Substitutions in a Nanobody Directed at an HPt Domain-Containing Protein

The target is an HPt domain-containing protein from Gammaproteobacteria.

Target sequence: MECDNQGAHVTELPVFDPQEALRVTGNRAAIATHLLGLFLNELPEARLVITDLAADGEREALRARVHKLAGSAMYCGAVRLLAASRALEAAIEDGAADVDIETGTRSVLDEIGRFIAAAPKMPG

Starting nanobody, numbered sequentially like the target: QVQLVETGGGLVQAGGSLRLSCVASGGTSSIVTVGWFRQAPGKERDFVAGIFWSDGITYYQDSVKGRFTISRDNAKNTVYLQMNSLKPEDTAVYYCKALKLGVGLGGGSNKVWGRGTLVTVSS

Predicted structure:
């Protein structure tokens, strides 16, 4: 199955990819588990900060915060959240209209919620 | 425009409980999150608890976890803060805040504060 980033024709991304989390930590499960715990603790605050920055129209601060979030998402196998975060970062860099930035922001916030909701089902 | 009105503040003895209400009126469909903040005399306004509108996920400041519960009644456009096991340190003016998106970034109406309600916890 081929992964394609075009929404109409792509395979789905999982909310959490445990094999990717393990791979990016060098197959060190204890490190991956530790990083996941730190990430889950960060996410409620990230949601609030991202919303606050978007509400203030702080485009560059929003981009920077989402860039940081994408880095954490990558190390934790949060592949949907990573994709949403990178899309929003790119939209801001490209000077997208407010409506597109608001849509991207809502996508990031929703994917944070989905990742939090998936946490009880994640293997240790 | 969204308007927020807090009620339920008052005087209560330590160990007691209060329930604060924040009633939202106006165009509430653009709300992303509603939170409670508090400000003690001479101190900064501090975050207490929040709830995301789309999925109902809640988040809390560590000092209130296990004692306070935020919840929402969608039918009444109301957010509650149930405060249990109150301590004198919880004494503050409590404010409700809504954050909005979908009305233009950086608009003056994207952040809405209520007037506040005073909570006093006596020893």
């Amino acid at each position: 199955m081929e992964c394609d980033n075009q929404g109409a024709h792509v395979t789905e991304l999982p909310v959490f990819d445990p094999q990717e989390a393990l791979r990016v930590t060098g197959n060190r499960a204890a490190i991956a588990t530790h990083l996941l715990g730190l990430f889950l603790n960060e996410l409620p605050e990230a949601r609030l900060v991202i919303t606050d920055l978007a509400a203030d129209g702080e485009r560059e601060a929003l981009r920077a915060r989402v860039h940081k979030l994408a880095g954490s998402a990558m190390y934790c196998g949060a592949v949907r959240l990573l994709a949403a975060s990178r899309a929003l970062e790119a939209a801001i860099e490209d000077g997208a209209a407010d409506v597109d930035i608001e849509t991207g922001t809502r996508s990031v916030l929703d994917e944070i919620g989905r990742f939090i909701a998936a946490a009880p089902k994640m293997p240790g | 425009q969204v308007q927020l009105v807090e009620t339920g503040g008052g005087l209560v003895q330590a160990g007691g409980s209060l329930r604060l209400s924040c009633v939202a009126s106006g165009g509430t469909s653009s709300i992303v999150t509603v939170g409670w903040f508090r400000q003690a005399p001479g101190k900064e306004r501090d975050f207490v608890a929040g709830i995301f509108w789309s999925d109902g996920i809640t988040y809390y400041q560590d000092s209130v976890k296990g004692r306070f519960t935020i919840s929402r009644d969608n039918a009444k456009n109301t957010v509650y803060l149930q405060m249990n096991s109150l301590k004198p340190e919880d004494t503050a003016v409590y404010y409700c805040k809504a954050l909005k998106l979908g009305v233009g970034l950086g608009g003056g109406s994207n952040k809405v504060w209520g007037r506040g309600t005073l909570v006093t916890v006596s020893s």

All structures and binding effects here are computational predictions, not experimental measurements.

Round 1. The binder receives Phe52→Glu/Tyr59→Trp/Lys97→Asn. Phe52 in CDR2 rests against target Arg47, nearby Tyr59 lies on target Leu48, and Lys97 in CDR3 forms a salt bridge with target Asp52. The variant is predicted to engage the target far less strongly than the starting design, which remains the incumbent (the best so far). No reliable binding mode emerges. Losing an aromatic contact and a charge pair together may be the cause.

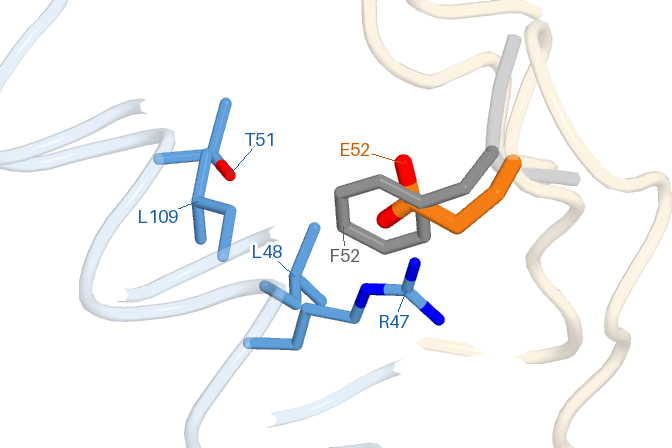
Binder Phe52→Glu near target Arg47, Leu48, Thr51 and Leu109, with the old side chain gray, the new one orange and target residues blue. Here and below, any dashes link polar atoms that lie close in one sampled model; the text counts only contacts that most of the models share.

Round 2. Ser30→Glu/Asp55→Asn/Gly107→Met alters all three CDRs. Ser30 hydrogen-bonds through its backbone to target Arg106, Asp55 pairs with target Arg47, and Gly107 grazes target Ala55. Adding these substitutions should make binding much weaker, and they are dropped. The complex cannot be modeled with confidence. Neutral asparagine cannot form the salt bridge, a plausible cost, although the other changes may contribute.

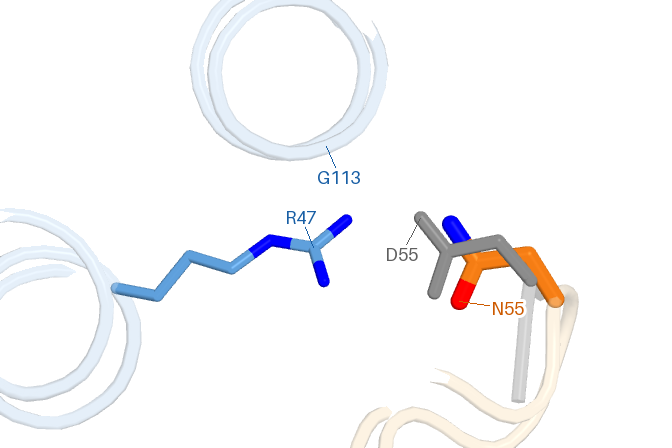
Binder Asp55→Asn, laid onto the earlier design's pose, with target Arg47 and Gly113.

Round 3. Thr33→Leu changes a CDR1 residue that only just reaches target Leu48 and Thr51. Carrying it, the binder is improved in predicted binding and becomes the incumbent. Leu33 packs against both residues, and binder Phe52 gains contact with Leu48, although binder Leu105 loses target Asp98. The longer, nonpolar side chain probably fills space that threonine leaves open on this helix.

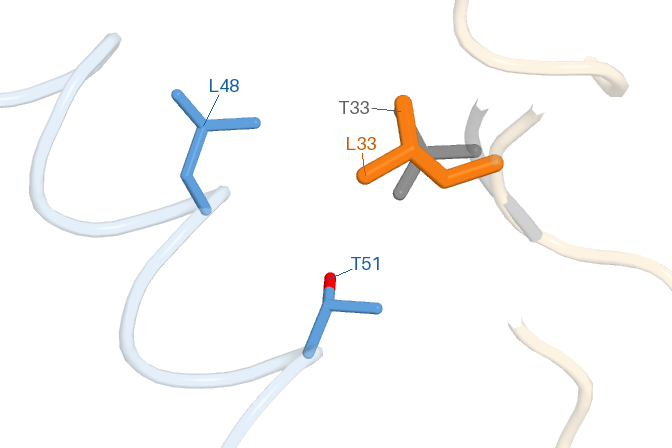
Binder Thr33→Leu with target Leu48 and Thr51.

Round 4. Consider Asn110→Gly in CDR3, where the asparagine lies against target Ala55 and hydrogen-bonds to its backbone. The substitution tends to leave predicted binding alone and is not kept. Gly110 bonds to Ala55 backbone to backbone, and binder Ser54 gains a hydrogen bond to target Asp110. The asparagine side chain seems dispensable because the main chain can take over the bond.

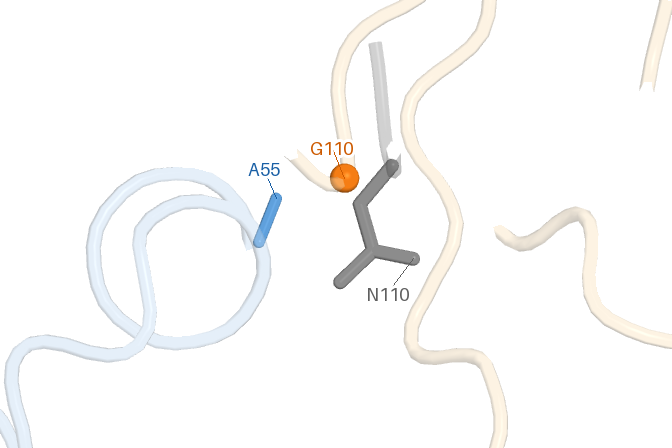
Binder Asn110→Gly with target Ala55.

Round 5. Leu101→Ile alters a CDR3 residue that touches target Ala54, Ala55, Glu102, Thr105 and Arg106, with a backbone hydrogen bond to the last. The modeled complex suggests little change in binding, so the incumbent stands. Ile101 retains only Ala54 and Thr105, which may be the contacts that matter most for a nonpolar side chain here.

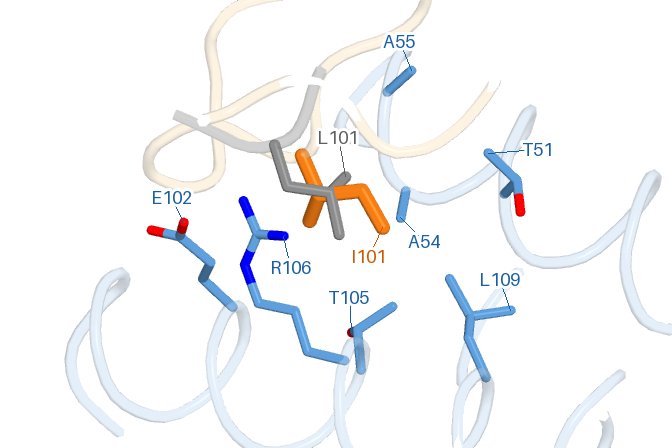
Binder Leu101→Ile among target Ala54, Ala55, Glu102, Thr105 and Arg106.

Round 6. The next set is Val32→Tyr/Gly102→Asn/Asn110→Trp. Val32 in CDR1 sits on target Thr51, Gly102 in CDR3 brushes target Glu102, and Asn110 bonds to target Ala55. This variant is expected to engage the target much less strongly than the incumbent and is discarded. Its placement is uncertain. All three side chains grow, so crowding is a reasonable guess.

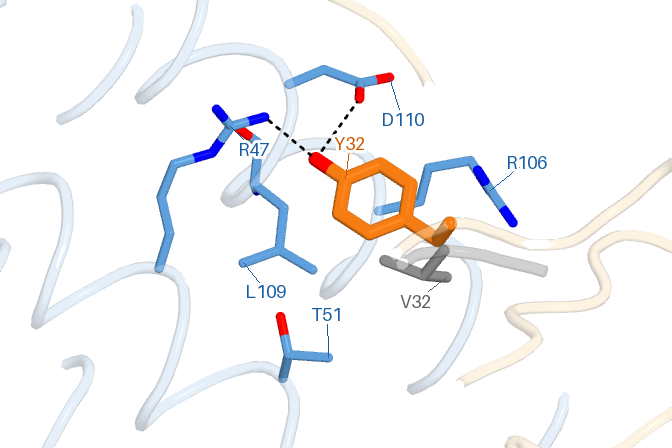
Binder Val32→Tyr near target Arg47, Thr51, Arg106 and Leu109.

Round 7. Phe52→Tyr/Leu99→Ala/Leu101→Thr replaces three nonpolar residues. Phe52 covers target Arg47 and Leu48, Leu99 in CDR3 meets target Thr51, and Leu101 spans target Ala54 and Thr105. Adding this set should make binding far weaker, and it is rejected. Tyr52 keeps its packing and adds hydrogen bonds to Thr51 and the Arg47 backbone, but Ala99 and Thr101 scarcely reach the target. The new bonds apparently cannot repay the lost leucine packing.

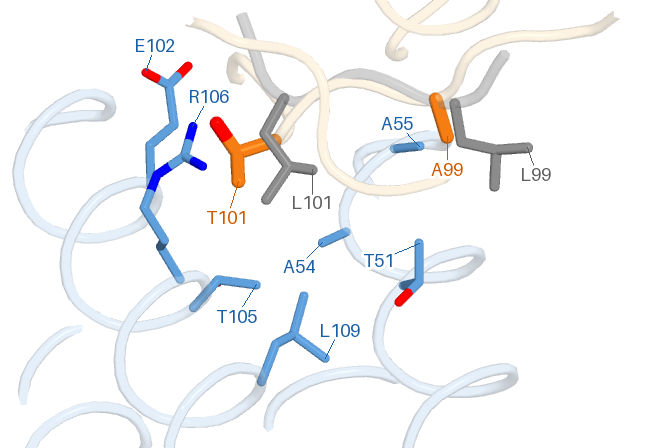
Binder Leu101→Thr and Leu99→Ala near target Thr51, Ala54, Ala55, Thr105 and Arg106.

Round 8. Leu99→His/Leu101→Lys/Asn110→Tyr changes the CDR3 residues that face target Thr51, Ala54 and Ala55. Carrying these, the binder is severely impaired in predicted binding, and the incumbent stays. No dependable pose results. Polar replacements probably suit the leucines' largely nonpolar surroundings poorly, and Lys101 would bring positive charge near target Arg106. Tyr110 may also be too bulky.

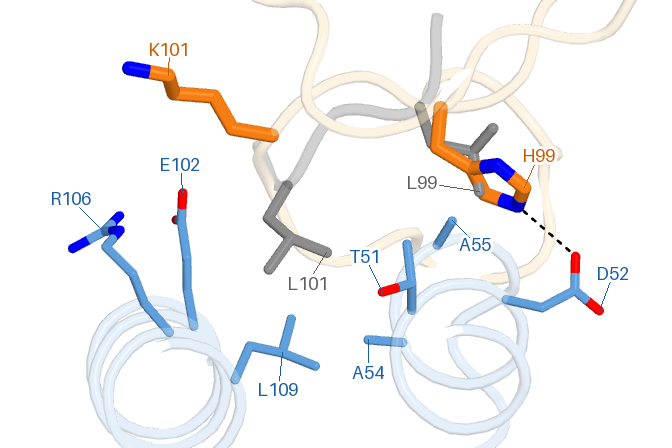
Binder Leu101→Lys and Leu99→His near target Thr51, Ala54, Ala55 and Arg106.

Round 9. Consider Val34→Ile/Ile57→Asp/Lys100→Val. Val34 makes no lasting target contact, Ile57 in CDR2 rests on target Gly113 and Ile116, and Lys100 skims target Ala55. The combination tends to worsen predicted binding and is set aside. Asp57 trades the packing for a salt bridge with target Arg47, while Ile34 and Val100 make no stable contact. CDR3 gains backbone bonds to target Asp98 and Glu102, but binder Asn110 loses its bond to Ala55. These mixed changes identify no clear cause.

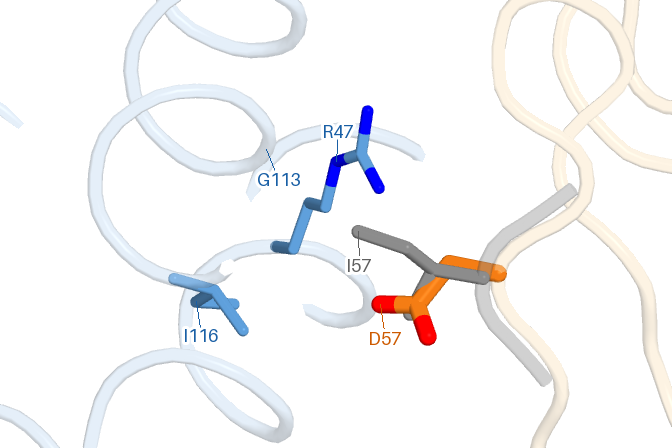
Binder Ile57→Asp with target Arg47, Gly113 and Ile116.

Round 10. In Val32→Thr/Leu33→Lys/Gly102→Pro, the outgoing CDR1 residues both pack against target Thr51, Leu33 also meets target Leu48, and Gly102 lightly touches target Glu102. Modeling suggests that the set greatly loosens binding, and it is not adopted. The binder finds no convincing placement. Lys33 would put a charge where leucine is favored, and proline may distort CDR3.

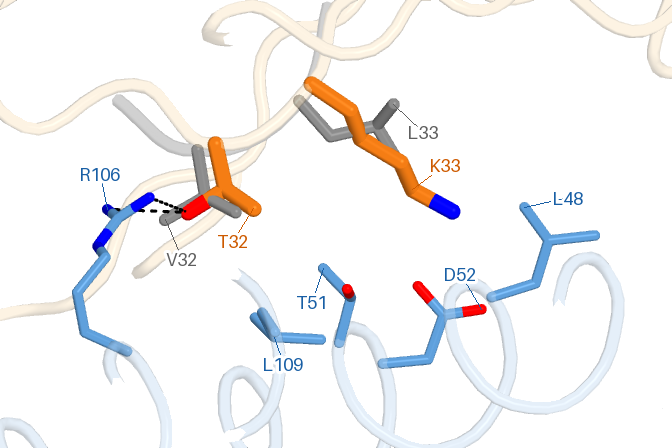
Binder Leu33→Lys and Val32→Thr near target Leu48, Thr51 and Asp52.

Round 11. The binder receives Ile57→Gln/Val103→Pro/Gly106→Arg. Ile57 lies on target Gly113 and Ile116; in CDR3, Val103 grazes target Glu102 and Gly106 has no persistent contact. The variant is predicted to engage the target more strongly than the incumbent and replaces it. Gln57 hydrogen-bonds to target Arg47, Pro103 brushes target Asp98 and Glu102, and the binder's new Arg106 holds no contact. The bond may help, or proline may stiffen the loop, but no substitution is isolated.

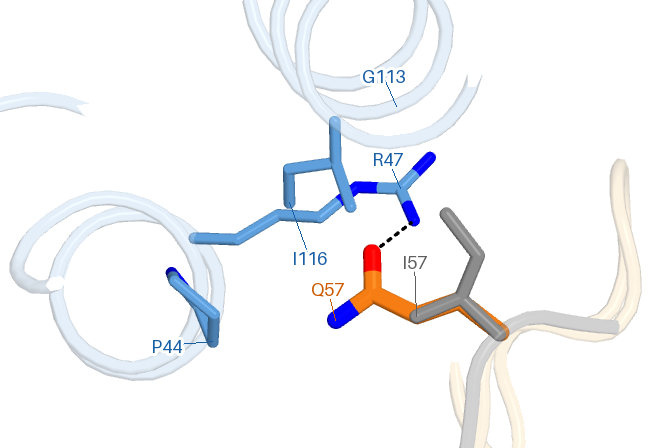
Binder Ile57→Gln with target Pro44, Arg47, Gly113 and Ile116.

Round 12. Asn110→Gly is tested on the new incumbent, where the asparagine still packs against and bonds to target Ala55. Adding it should make binding essentially no different, and it is not retained. The main chain again supplies the bond, presumably offsetting the lost side chain. Binder Val32 and Leu99 gain packing on target Thr51 and Asp52, respectively, without evident benefit.

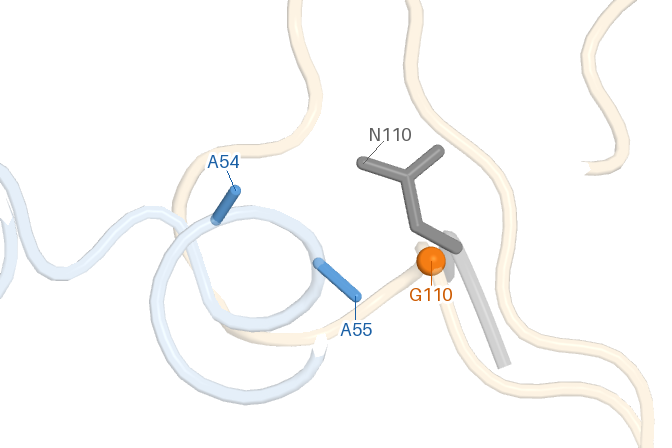
Binder Asn110→Gly with target Ala54 and Ala55.

Round 13. The set is Trp53→Leu/Leu101→Ile/Asn110→Gly. Trp53 in CDR2 has no regular target contact, Leu101 touches target Ala54, Glu102, Thr105 and Arg106, and Asn110 bonds to target Ala55. Carrying all three, the binder is improved in computed binding and becomes the incumbent. Ile101 packs against Ala54, Glu102 and Thr105 and makes a backbone bond to target Arg106, while Gly110 bonds to Ala55. Leu53 makes no stable contact, but its neighbors do: Phe52 reaches target Thr51 and Ser54 bonds to target Asp110. Since the CDR3 substitutions were individually neutral earlier, Leu53 may help CDR2 settle, or the three may cooperate.

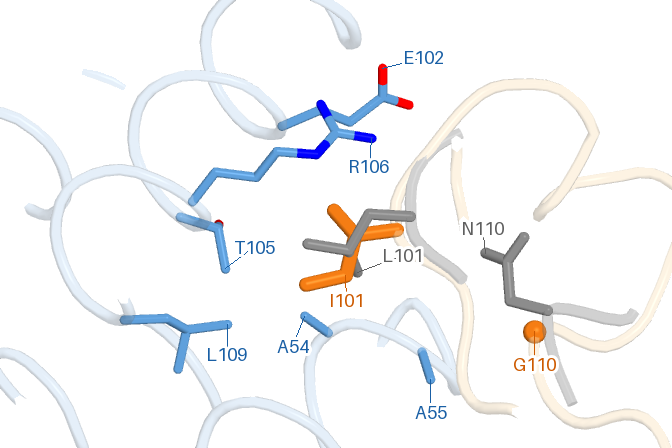
Binder Leu101→Ile and Asn110→Gly with target Ala54, Ala55, Glu102, Thr105 and Arg106.

Round 14. Consider Ser54→Asp/Gly102→Arg/Lys111→Arg. Ser54 bonds to target Asp110, Gly102 skims target Glu102 and Arg106, and Lys111 in CDR3 forms salt bridges with target Asp52 and Asp56. The set tends to worsen predicted binding and is dropped. Arg111 preserves both bridges. Asp54 pairs with target Arg106 but sits close to the like-charged Asp110. Arg102 meets target Ala54, Ala55 and Gly57, while binder Ile101 loses its backbone bond. Repulsion or a rearranged CDR3 could outweigh the added contacts.

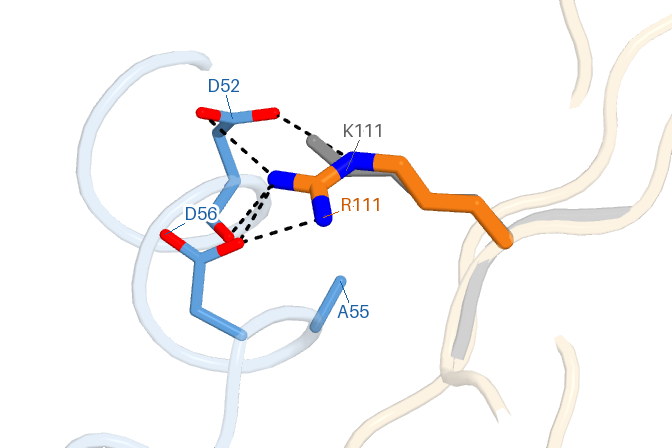
Binder Lys111→Arg with target Asp52, Ala55 and Asp56.

Round 15. Leu105→Asn replaces a CDR3 residue that now rests only on target Ala55. The modeled complex suggests no appreciable change in binding, and leucine stays. Asn105 keeps that contact and adds a hydrogen bond to the backbone of target Ala54. The position probably lies at the rim, where polar and nonpolar side chains serve similarly.

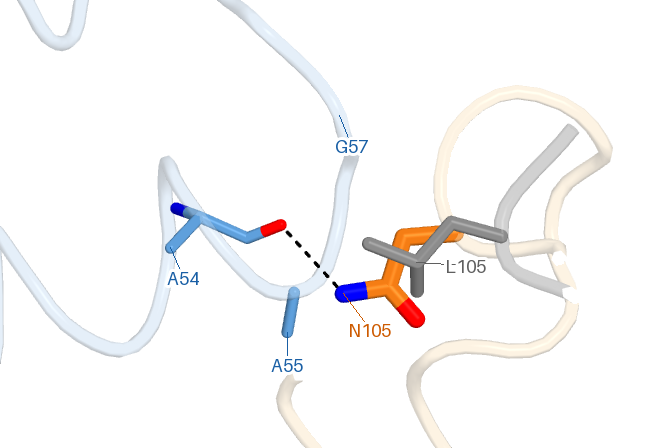
Binder Leu105→Asn with target Ala54, Ala55 and Gly57.

Round 16. In Gln57→Arg/Ile101→Leu/Pro103→Leu, the outgoing Gln57 bonds to target Arg47, Ile101 nestles among target Ala54, Glu102 and Thr105, and Pro103 grazes Glu102. The variant is expected to engage the target far less strongly than the incumbent and is rejected. Arg57 reaches target Ile116 but lies close to Arg47. Leu101 touches only target Thr105 and Arg106, Leu103 still grazes Glu102, and binder Ser54 loses its bond. Because leucine served earlier at position 101, repulsion between the arginines is a likelier cause, though losing the proline may matter.

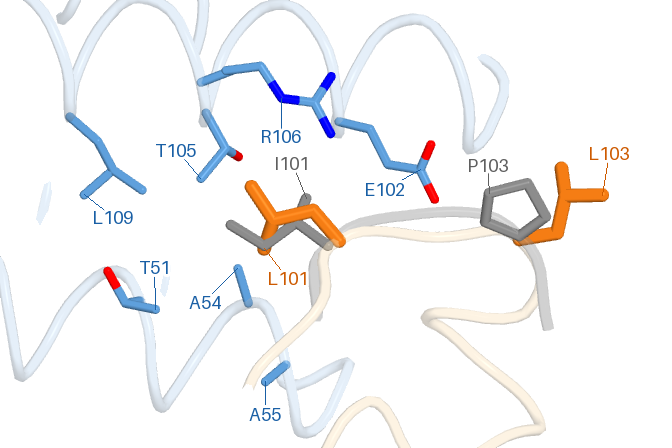
Binder Ile101→Leu and Pro103→Leu near target Ala54, Glu102, Thr105 and Arg106.

Round 17. Leu33→Ile/Asp55→Phe/Lys111→Asn changes the leucine on target Leu48 and Thr51, the aspartate paired with target Arg47, and the lysine paired with target Asp52 and Asp56. Adding these should make binding much weaker, so the incumbent holds. The model yields no trustworthy arrangement. Removing the charge pairs at both ends of the contacted helix is the likely reason.

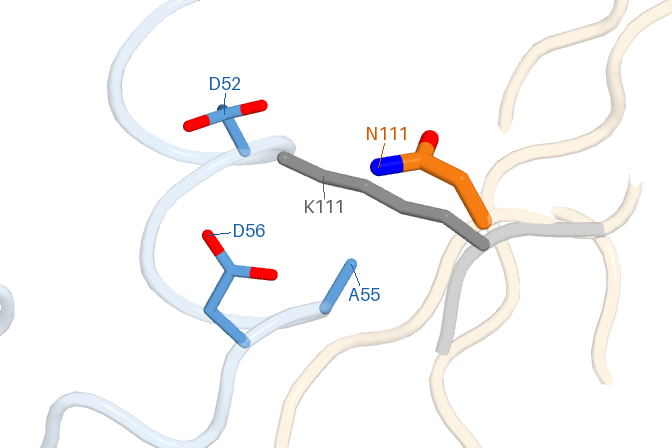
Binder Lys111→Asn, laid onto the earlier design's pose, with target Asp52, Ala55 and Asp56.

The best design is that of round 13, carrying Thr33→Leu/Trp53→Leu/Ile57→Gln/Leu101→Ile/Val103→Pro/Gly106→Arg/Asn110→Gly. It is predicted to bind far better than the starting nanobody, and its interface is modeled with confidence.

Final sequence: QVQLVETGGGLVQAGGSLRLSCVASGGTSSIVLVGWFRQAPGKERDFVAGIFLSDGQTYYQDSVKGRFTISRDNAKNTVYLQMNSLKPEDTAVYYCKALKIGPGLRGGSGKVWGRGTLVTVSS

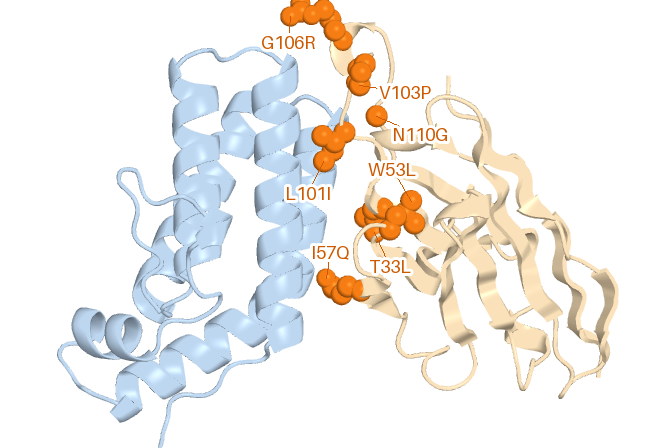
The whole final complex, with the target pale blue, the binder pale orange and side chains that differ from the start as orange spheres.

Against this target, the predictions favor a nonpolar core flanked by complementary charges. Binder Leu33, Phe52, Tyr59 and Leu99 cover the helical face formed by target Pro44, Leu48, Thr51 and Ala55, and leucine or isoleucine at binder position 101 fits against target Ala54 and Thr105. On one flank, binder Asp55 and Gln57 meet target Arg47, and binder Ser54 bonds to target Asp110. On the other, a positive side chain at binder position 111 pairs with target Asp52 and Asp56. Binder position 105 accepts leucine or asparagine, and position 110 accepts asparagine or glycine.

The predictions disfavor small or polar replacements for the core's aliphatic residues, large aromatics at binder positions 32 and 110, loss of the flanking salt bridges, and like charges beside target Arg47 or Asp110. These cautions come from grouped substitutions and are therefore less certain than the gain isolated for Leu33.